Nanobody design against a DUF4258 domain-containing protein

The surface this nanobody covers on its target, a bacterial DUF4258 domain-containing protein, runs from the end of a strand, across a short helix and a loop, to the start of another helix.

Target sequence: MAANVLDQVRAAAAKKVLYLPHAVRQMSRPSRMISPAEVDAAIAAGELIEDYPEDVRGHSCLLLGSGDSGRPIHVVCAPKPDYLAIITAYIPHPEQWSADFKRRK

Starting nanobody: QVQLQESGGGLVQAGGSLRLSCAASERLFRNNYFGWYRQAPGKEREFVATIFGGGLTDYADSVKGRFTISRDNAKNTVYLQMNSLKPEDTAVYYCAAIVLEGRTMDIYWGQGTQVTVSS

Predicted complex (target, then binder):
């Protein structure tokens, strides 16, 4: 029940992953580029750390994954019947997040 | 060889309008995300607007309601219509194509076109 959004995320990603314009905007920042491979790793092996069942974009969630060189990667995504929508991805700021990047300060 | 070429920059009075064009090679144009970025002297390059296939768009807060990004698939061209220009919009404007192939993201930049808005 409560854990099934992560199962839905992974099932949707296996079908197709679509990046929304805002995600591409955030991933393509020159000083903080994030690759599709890093997003894939966060989906496959990451941890669900926040759940947003009331998101206006549909049920979405926040995943914590590990990117290149072990950097923390946050991915916000929404599973749809035929694809996973990537809403945003970013490197969490240590001033705004706990040391393990799982809790907001 | 140049794969993205901006045009349409110039000098304009505050309150005026300009339309920037970005001509892309056919290879870069298909199924790709396009954006406009700008860089003022001494500042980092900043996001302005982006367009994705099917017409989905995103804008920086500072340009919402004044700038419109669009694409013409027949001409392999992306546009930025800039209205109600302010001196703060003065910058070199760059077109970017963002290609998501396989497990990587590649960004192709144009040469830039200068926009100068005088008060």
């Amino acid at each position: 029940m409560a854990a099934n959004v992560l199962d839905q995320v992974r099932a949707a990603a296996a079908k197709k992953v679509l990046y929304l314009p805002h995600a591409v905007r955030q991933m393509s920042r020159p000083s903080r580029m994030i690759s599709p491979a890093e997003v894939d790793a966060a989906i496959a092996a990451g941890e669900l750390i926040e759940d947003y069942p009331e998101d206006v974009r549909g049920h979405s969630c926040l995943l914590l994954g590990s990117g290149d060189s072990g950097r923390p990667i946050h991915v916000v995504c929404a599973p749809k019947p035929d694809y996973l929508a990537i809403i945003t991805a970013y490197i969490p700021h240590p001033e705004q997040w706990s040391a393990d990047f799982k809790r907001r300060k | 060889q140049v794969q993205l070429q901006e045009s349409g920059g110039g000098l304009v009075q505050a309150g005026g309008s300009l339309r920037l064009s970005c001509a892309a090679s056919e290879r870069l144009f298909r199924n790709n995300y396009f954006g406009w970025y700008r860089q003022a002297p001494g500042k980092e390059r900043e996001f302005v607007a982006t367009i994705f296939g099917g017409g989905l768009t995103d804008y920086a807060d500072s340009v919402k309601g004044r700038f419109t990004i669009s694409r013409d698939n027949a001409k392999n061209t992306v546009y930025l219509q800039m209205n109600s220009l302010k001196p703060e919009d003065t910058a070199v404007y760059y077109c970017a194509a963002i290609v998501l192939e396989g497990r990587t993201m590649d960004i192709y930049w144009g040469q830039g076109t200068q926009v100068t808005v005088s008060s």

Every structure and binding outcome here comes from prediction, and none from measurement. Numbering is sequential along each chain, with no antibody scheme, and residues belong to the binder unless marked as the target's.

Initially, CDR1 and CDR2 meet the target's helix around P21, H22, V24 and R25, while CDR3 reaches across to target P36, A37 and D40. Each design modifies the incumbent, the best design so far.

1. I98 in CDR3 rests against target V24. Does I98→G make the nanobody a less effective binder in the prediction? Yes, far less effective, and the starting design stays. No reliable bound arrangement emerges. Glycine probably leaves a hollow beside target V24 and loosens the base of the loop.

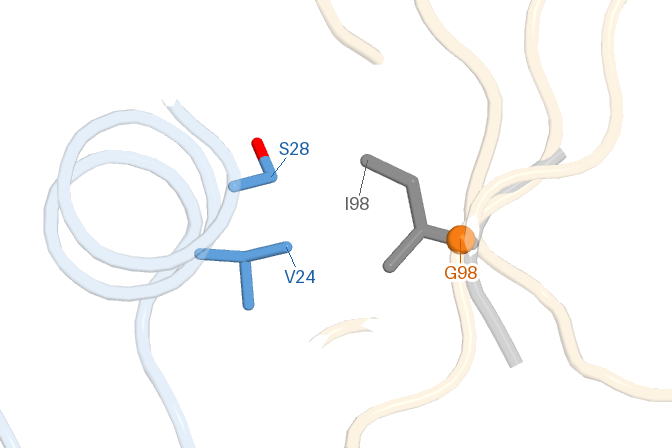
I98→G, laid onto the incumbent's pose near target V24 and S28, with the old side chain gray, the new residue orange and target residues blue. Each close-up shows one of several predicted models, with close polar atoms joined by dashes; a bond that most other predictions lack is treated as absent in the text.

2. M105 in CDR3 lies against target M27, S28 and P36. If you tried M105→T, what outcome would you anticipate? A predicted improvement, making this the incumbent. T105 touches target S28 and M33 and hydrogen-bonds to the backbone of target I34. Its hydroxyl likely supplies an anchor that methionine cannot.

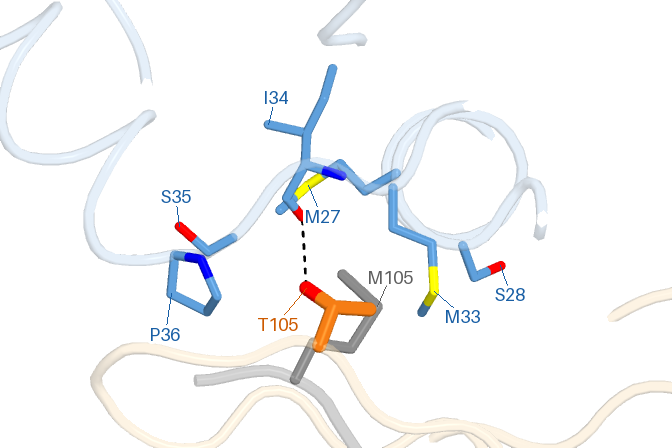
M105→T beside target M27, S28, M33, I34 and P36.

3. G55 in CDR2 has no steady target contact, and G102 in CDR3 only grazes target P36. How does binding shift, if at all, with G55→D and G102→R? It shifts upward in the prediction, and both are kept. D55 still lacks a steady partner, while R102 lies against target A37 and forms a backbone-to-backbone hydrogen bond with it, as R103 gives up its contact there. R102 seems the likelier contributor, but neither replacement is tested alone.

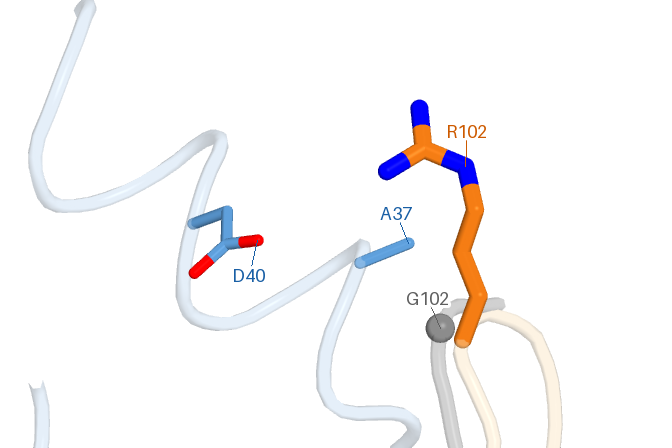
G102→R beside target A37 and D40.

4. Y33 in CDR1 touches target Y19, P21 and V24 and hydrogen-bonds to the backbone of target Y19; R102 holds target A37. Does Y33→F with R102→L help or harm? It greatly harms predicted binding, and both are dropped. L102 keeps the contacts with target A37, but F33 loses the hydrogen bond and its contact with target P21. The missing hydroxyl is a plausible cause, though the lost charge may also matter.

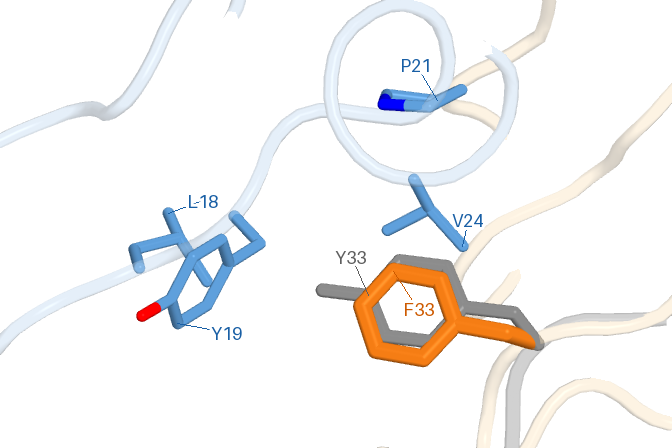
Y33→F beside target L18, Y19, P21 and V24.

5. Y33 bonds to target Y19, whereas R103 in CDR3 now only brushes target S35. Do Y33→D and R103→S bring stronger binding than the incumbent's? No, predicted binding weakens sharply, and neither is kept. The nanobody cannot be placed with confidence. Losing the aromatic ring is the likelier cause, although this pair cannot settle that.

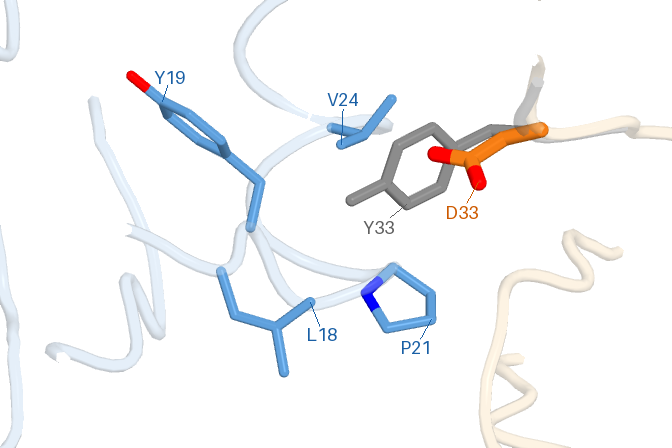
Y33→D, laid onto the incumbent's pose near target Y19, P21 and V24.

6. T50 in CDR2 sits against target P21, and R103 skims target S35. Do T50→D and R103→Y render the binder less effective? Yes, far less by prediction, so the incumbent stands. D50 forms a salt bridge with target R25 and Y103 meets target A37, but D58 loses its hold on target P21 and H22. A second carboxylate near D58 may disturb it, costing more than the new bridge returns.

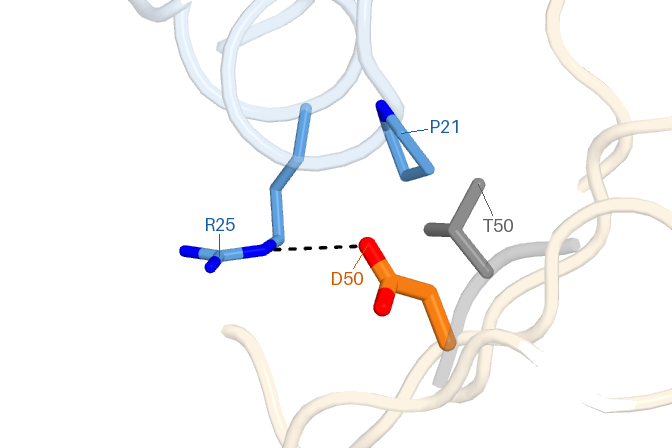
T50→D beside target P21 and R25.

7. T50 meets target P21 with a small side chain. What would you anticipate from T50→W? A steep decline in predicted binding, so threonine stays. No dependable complex is found. Tryptophan is probably too bulky for the space against the target's helix.

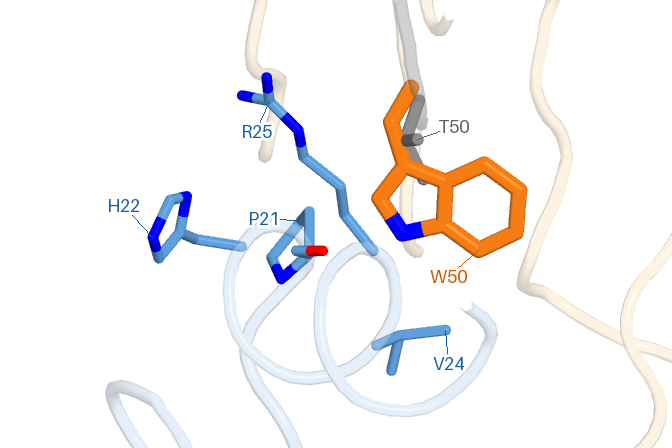
T50→W, laid onto the incumbent's pose near target P21, H22, V24 and R25.

8. T105 touches target M27, S28 and M33 and bonds to the backbone of target I34. Can you tell how binding shifts with T105→M? It shifts downward in the prediction, and threonine is retained. Methionine keeps those packing partners and adds target P36, but the hydrogen bond disappears, as does the one between R102 and target A37. Despite new contacts elsewhere, backbone anchoring seems to count for more here, in agreement with design 2.

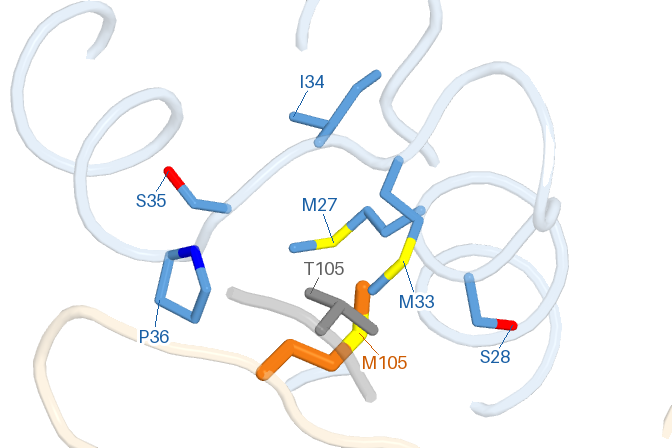
T105→M beside target M27, S28, M33, I34 and P36.

9. Y33 spans target Y19, P21 and V24. Plainly, does Y33→D alone help or harm? It harms predicted binding severely and is discarded. With no trustworthy bound arrangement, new contacts cannot be read. This replacement suffices for a loss like that of design 5, probably because a short, charged side chain cannot cover a largely nonpolar patch.

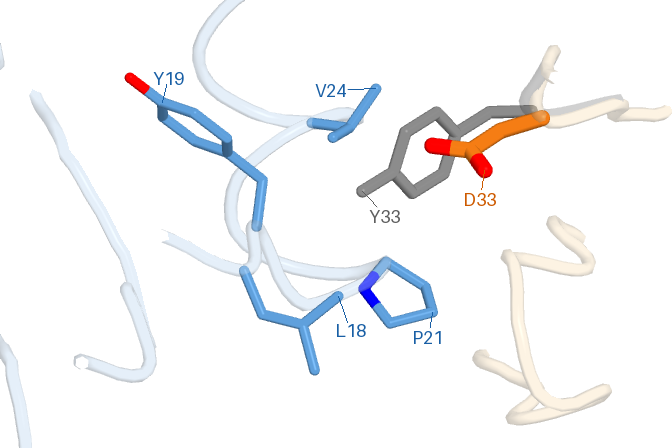
Y33→D, laid onto the incumbent's pose near target L18, Y19, P21 and V24.

10. R102 rests on target A37, and their backbones share a hydrogen bond. Does R102→W bring stronger binding? No; predicted binding roughly matches the incumbent's, and arginine stays. W102 keeps the bond and spreads over target P36, A37 and D40. A backbone interaction needs no particular side chain, which may explain the tolerance.

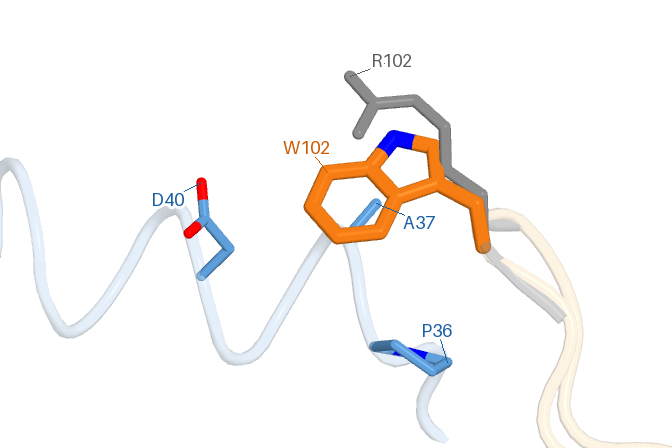
R102→W beside target P36, A37 and D40.

11. D58 in CDR2 touches target P21, hydrogen-bonds to target H22 and forms a salt bridge with target R25; L100 in CDR3 lies against target Y19 and V24. Do D58→I and L100→V make the binder less effective? Yes, far less in the prediction, and both are rejected. No convincing complex emerges. Isoleucine cannot make aspartate's polar bonds and valine has less reach than leucine, so either could be responsible.

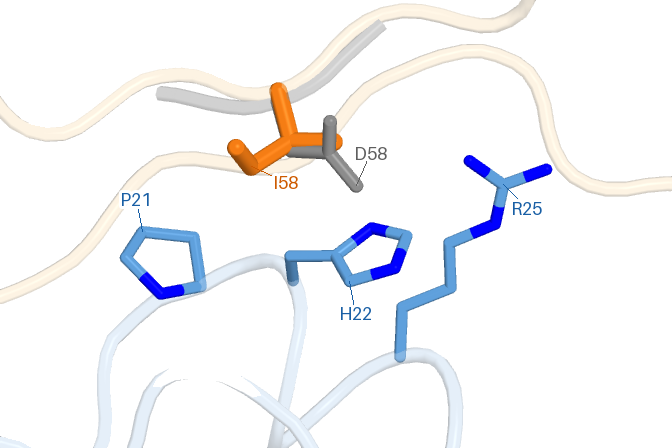
D58→I, laid onto the incumbent's pose near target P21, H22 and R25.

12. Y33 bonds to the backbone of target Y19, while T57 in CDR2 scarcely reaches target P21. What would you expect from Y33→F with T57→A? A predicted decline, leaving the incumbent in place. A57 remains marginal, and F33 again loses the hydrogen bond and target P21. The echo of design 4 suggests that the hydroxyl matters, though Y33→F is never tested alone.

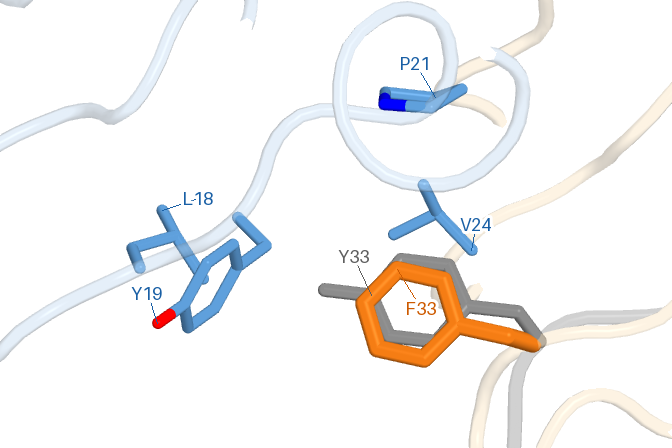
Y33→F among target L18, Y19, P21 and V24.

13. T104 in CDR3 makes only glancing contact with target S35 and P36. How does binding shift, if at all, with T104→K? It hardly shifts in the prediction, and threonine stays. K104 is just as peripheral, while I107 gains target M33 and T105 loses target M27. The lysine probably points mostly into solvent.

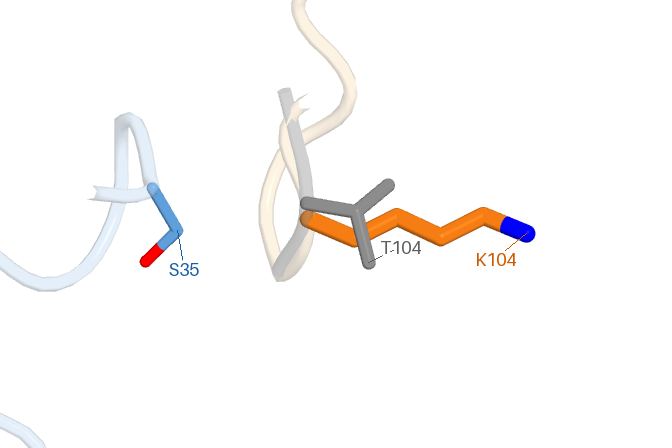
T104→K near target S35.

14. T104 skirts target S35 and P36, and I107 in CDR3 leans on target S28. Does T104→H with I107→Q help or harm? It harms predicted binding greatly, and neither is kept. H104 stays peripheral, Q107 hydrogen-bonds to both the side chain and backbone of target S28, and T105 loses target M27. These contacts do not readily explain the drop; the new bonds may fail to repay the cost of stripping water from glutamine.

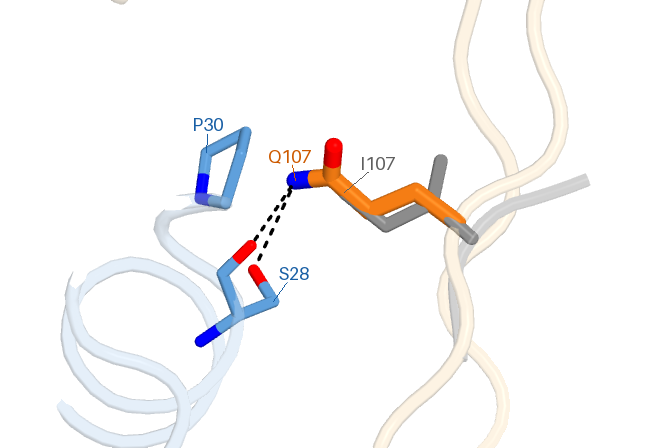
I107→Q beside target S28 and P30.

15. E101 in CDR3 lies at the fringe of target P36. Does E101→R bring stronger binding than the incumbent's? Yes, stronger binding is predicted, and this becomes the incumbent. R101 remains at the fringe, though T104 now meets target M33. Its direct contacts do not explain the gain, which may reflect a change in charge or loop shape.

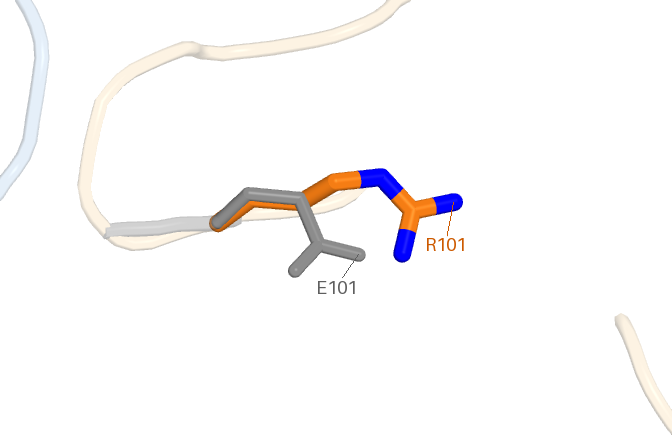
E101→R, with no target residue close enough to be drawn.

16. R101 only grazes target P36. Does R101→I render the binder less effective? Yes, far less by prediction, so arginine stays. I101 is equally marginal, but L100 loses target V24 and P36, and R102 no longer rests on target A37. Position 101 may therefore act by setting up its neighbors.

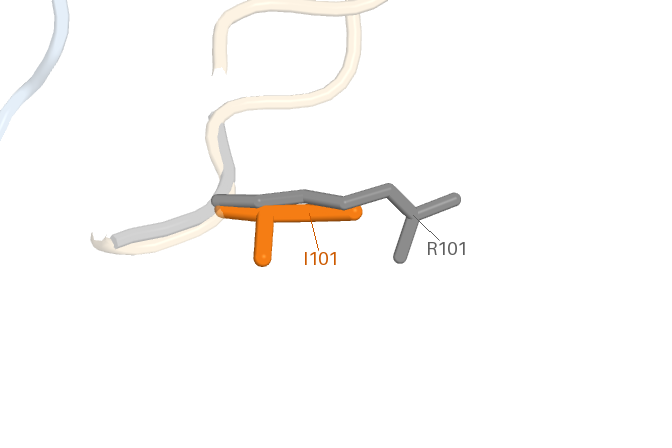
R101→I, with no target residue near enough to show.

17. In the present incumbent, Y33 still covers target Y19, P21 and V24 and keeps its hydrogen bond. What would you anticipate from Y33→D here? A large predicted decline, and tyrosine is retained. Once more the binder has no reliable placement, suggesting that R101 cannot compensate for the missing ring and hydroxyl.

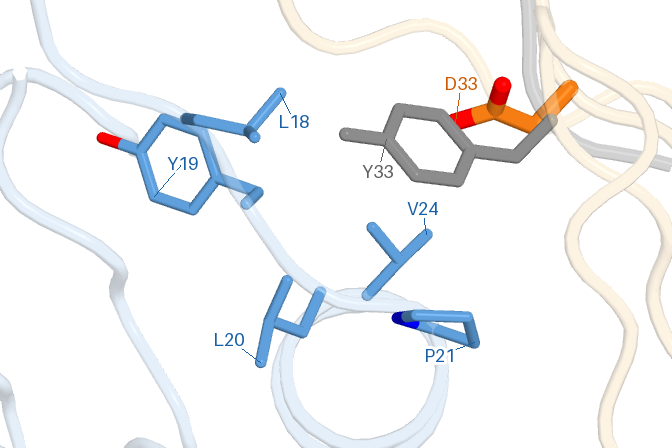
Y33→D beside target L18, Y19, L20, P21 and V24.

18. I98 still sits against target V24. Can you tell how binding shifts with I98→L? It stays about level in the prediction, and isoleucine remains. L98 makes the same contact. Taken with the glycine result, this suggests that nonpolar bulk matters here more than exact branching.

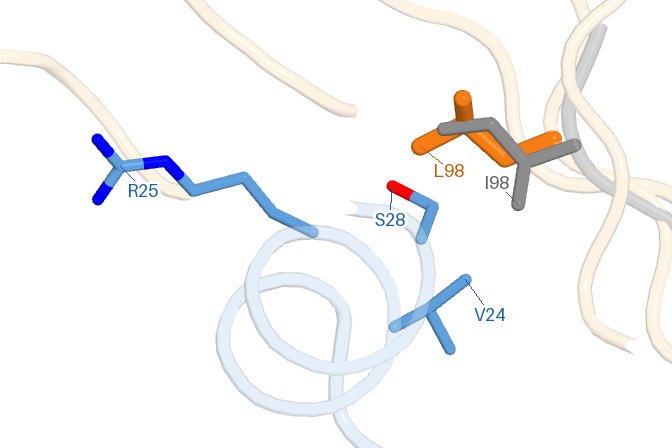
I98→L beside target V24, R25 and S28.

The best overall is design 15, carrying G55→D, E101→R, G102→R and M105→T. It is predicted to bind far better than the start, with moderate confidence in the modelled interface.

Final sequence: QVQLQESGGGLVQAGGSLRLSCAASERLFRNNYFGWYRQAPGKEREFVATIFGGDLTDYADSVKGRFTISRDNAKNTVYLQMNSLKPEDTAVYYCAAIVLRRRTTDIYWGQGTQVTVSS

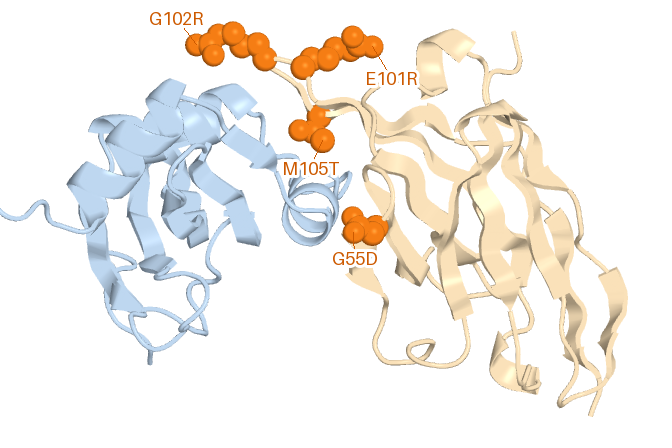
The final complex, with the target pale blue, the binder pale orange and the side chains that differ from the start as orange spheres.

Along the target's strand and short helix, the predictions favor tyrosine at binder position 33, whose ring covers target Y19, P21 and V24 while its hydroxyl reaches the backbone. They also favor a small, uncharged residue such as threonine at 50 and isoleucine or leucine at 98. D58, paired with target H22 and R25, and the nonpolar L100 and I107 look worth keeping, although each is replaced only alongside another residue.

Toward the target's loop and the following helix, the predictions favor hydrogen bonds to the backbone, from T105 to target I34 and from position 102 to target A37. Arginine and tryptophan fare alike at 102, and in the final design R102 also forms a salt bridge with target D40. Arginine is preferred at 101 despite minimal contact, and 104 accepts lysine.

The predictions argue against aspartate at 33, and probably phenylalanine too; great bulk, and possibly negative charge, at 50; glycine at 98; isoleucine at 101; and methionine at 105. On this surface, an added contact does not ensure better predicted binding, especially when an existing hydrogen bond is lost in exchange.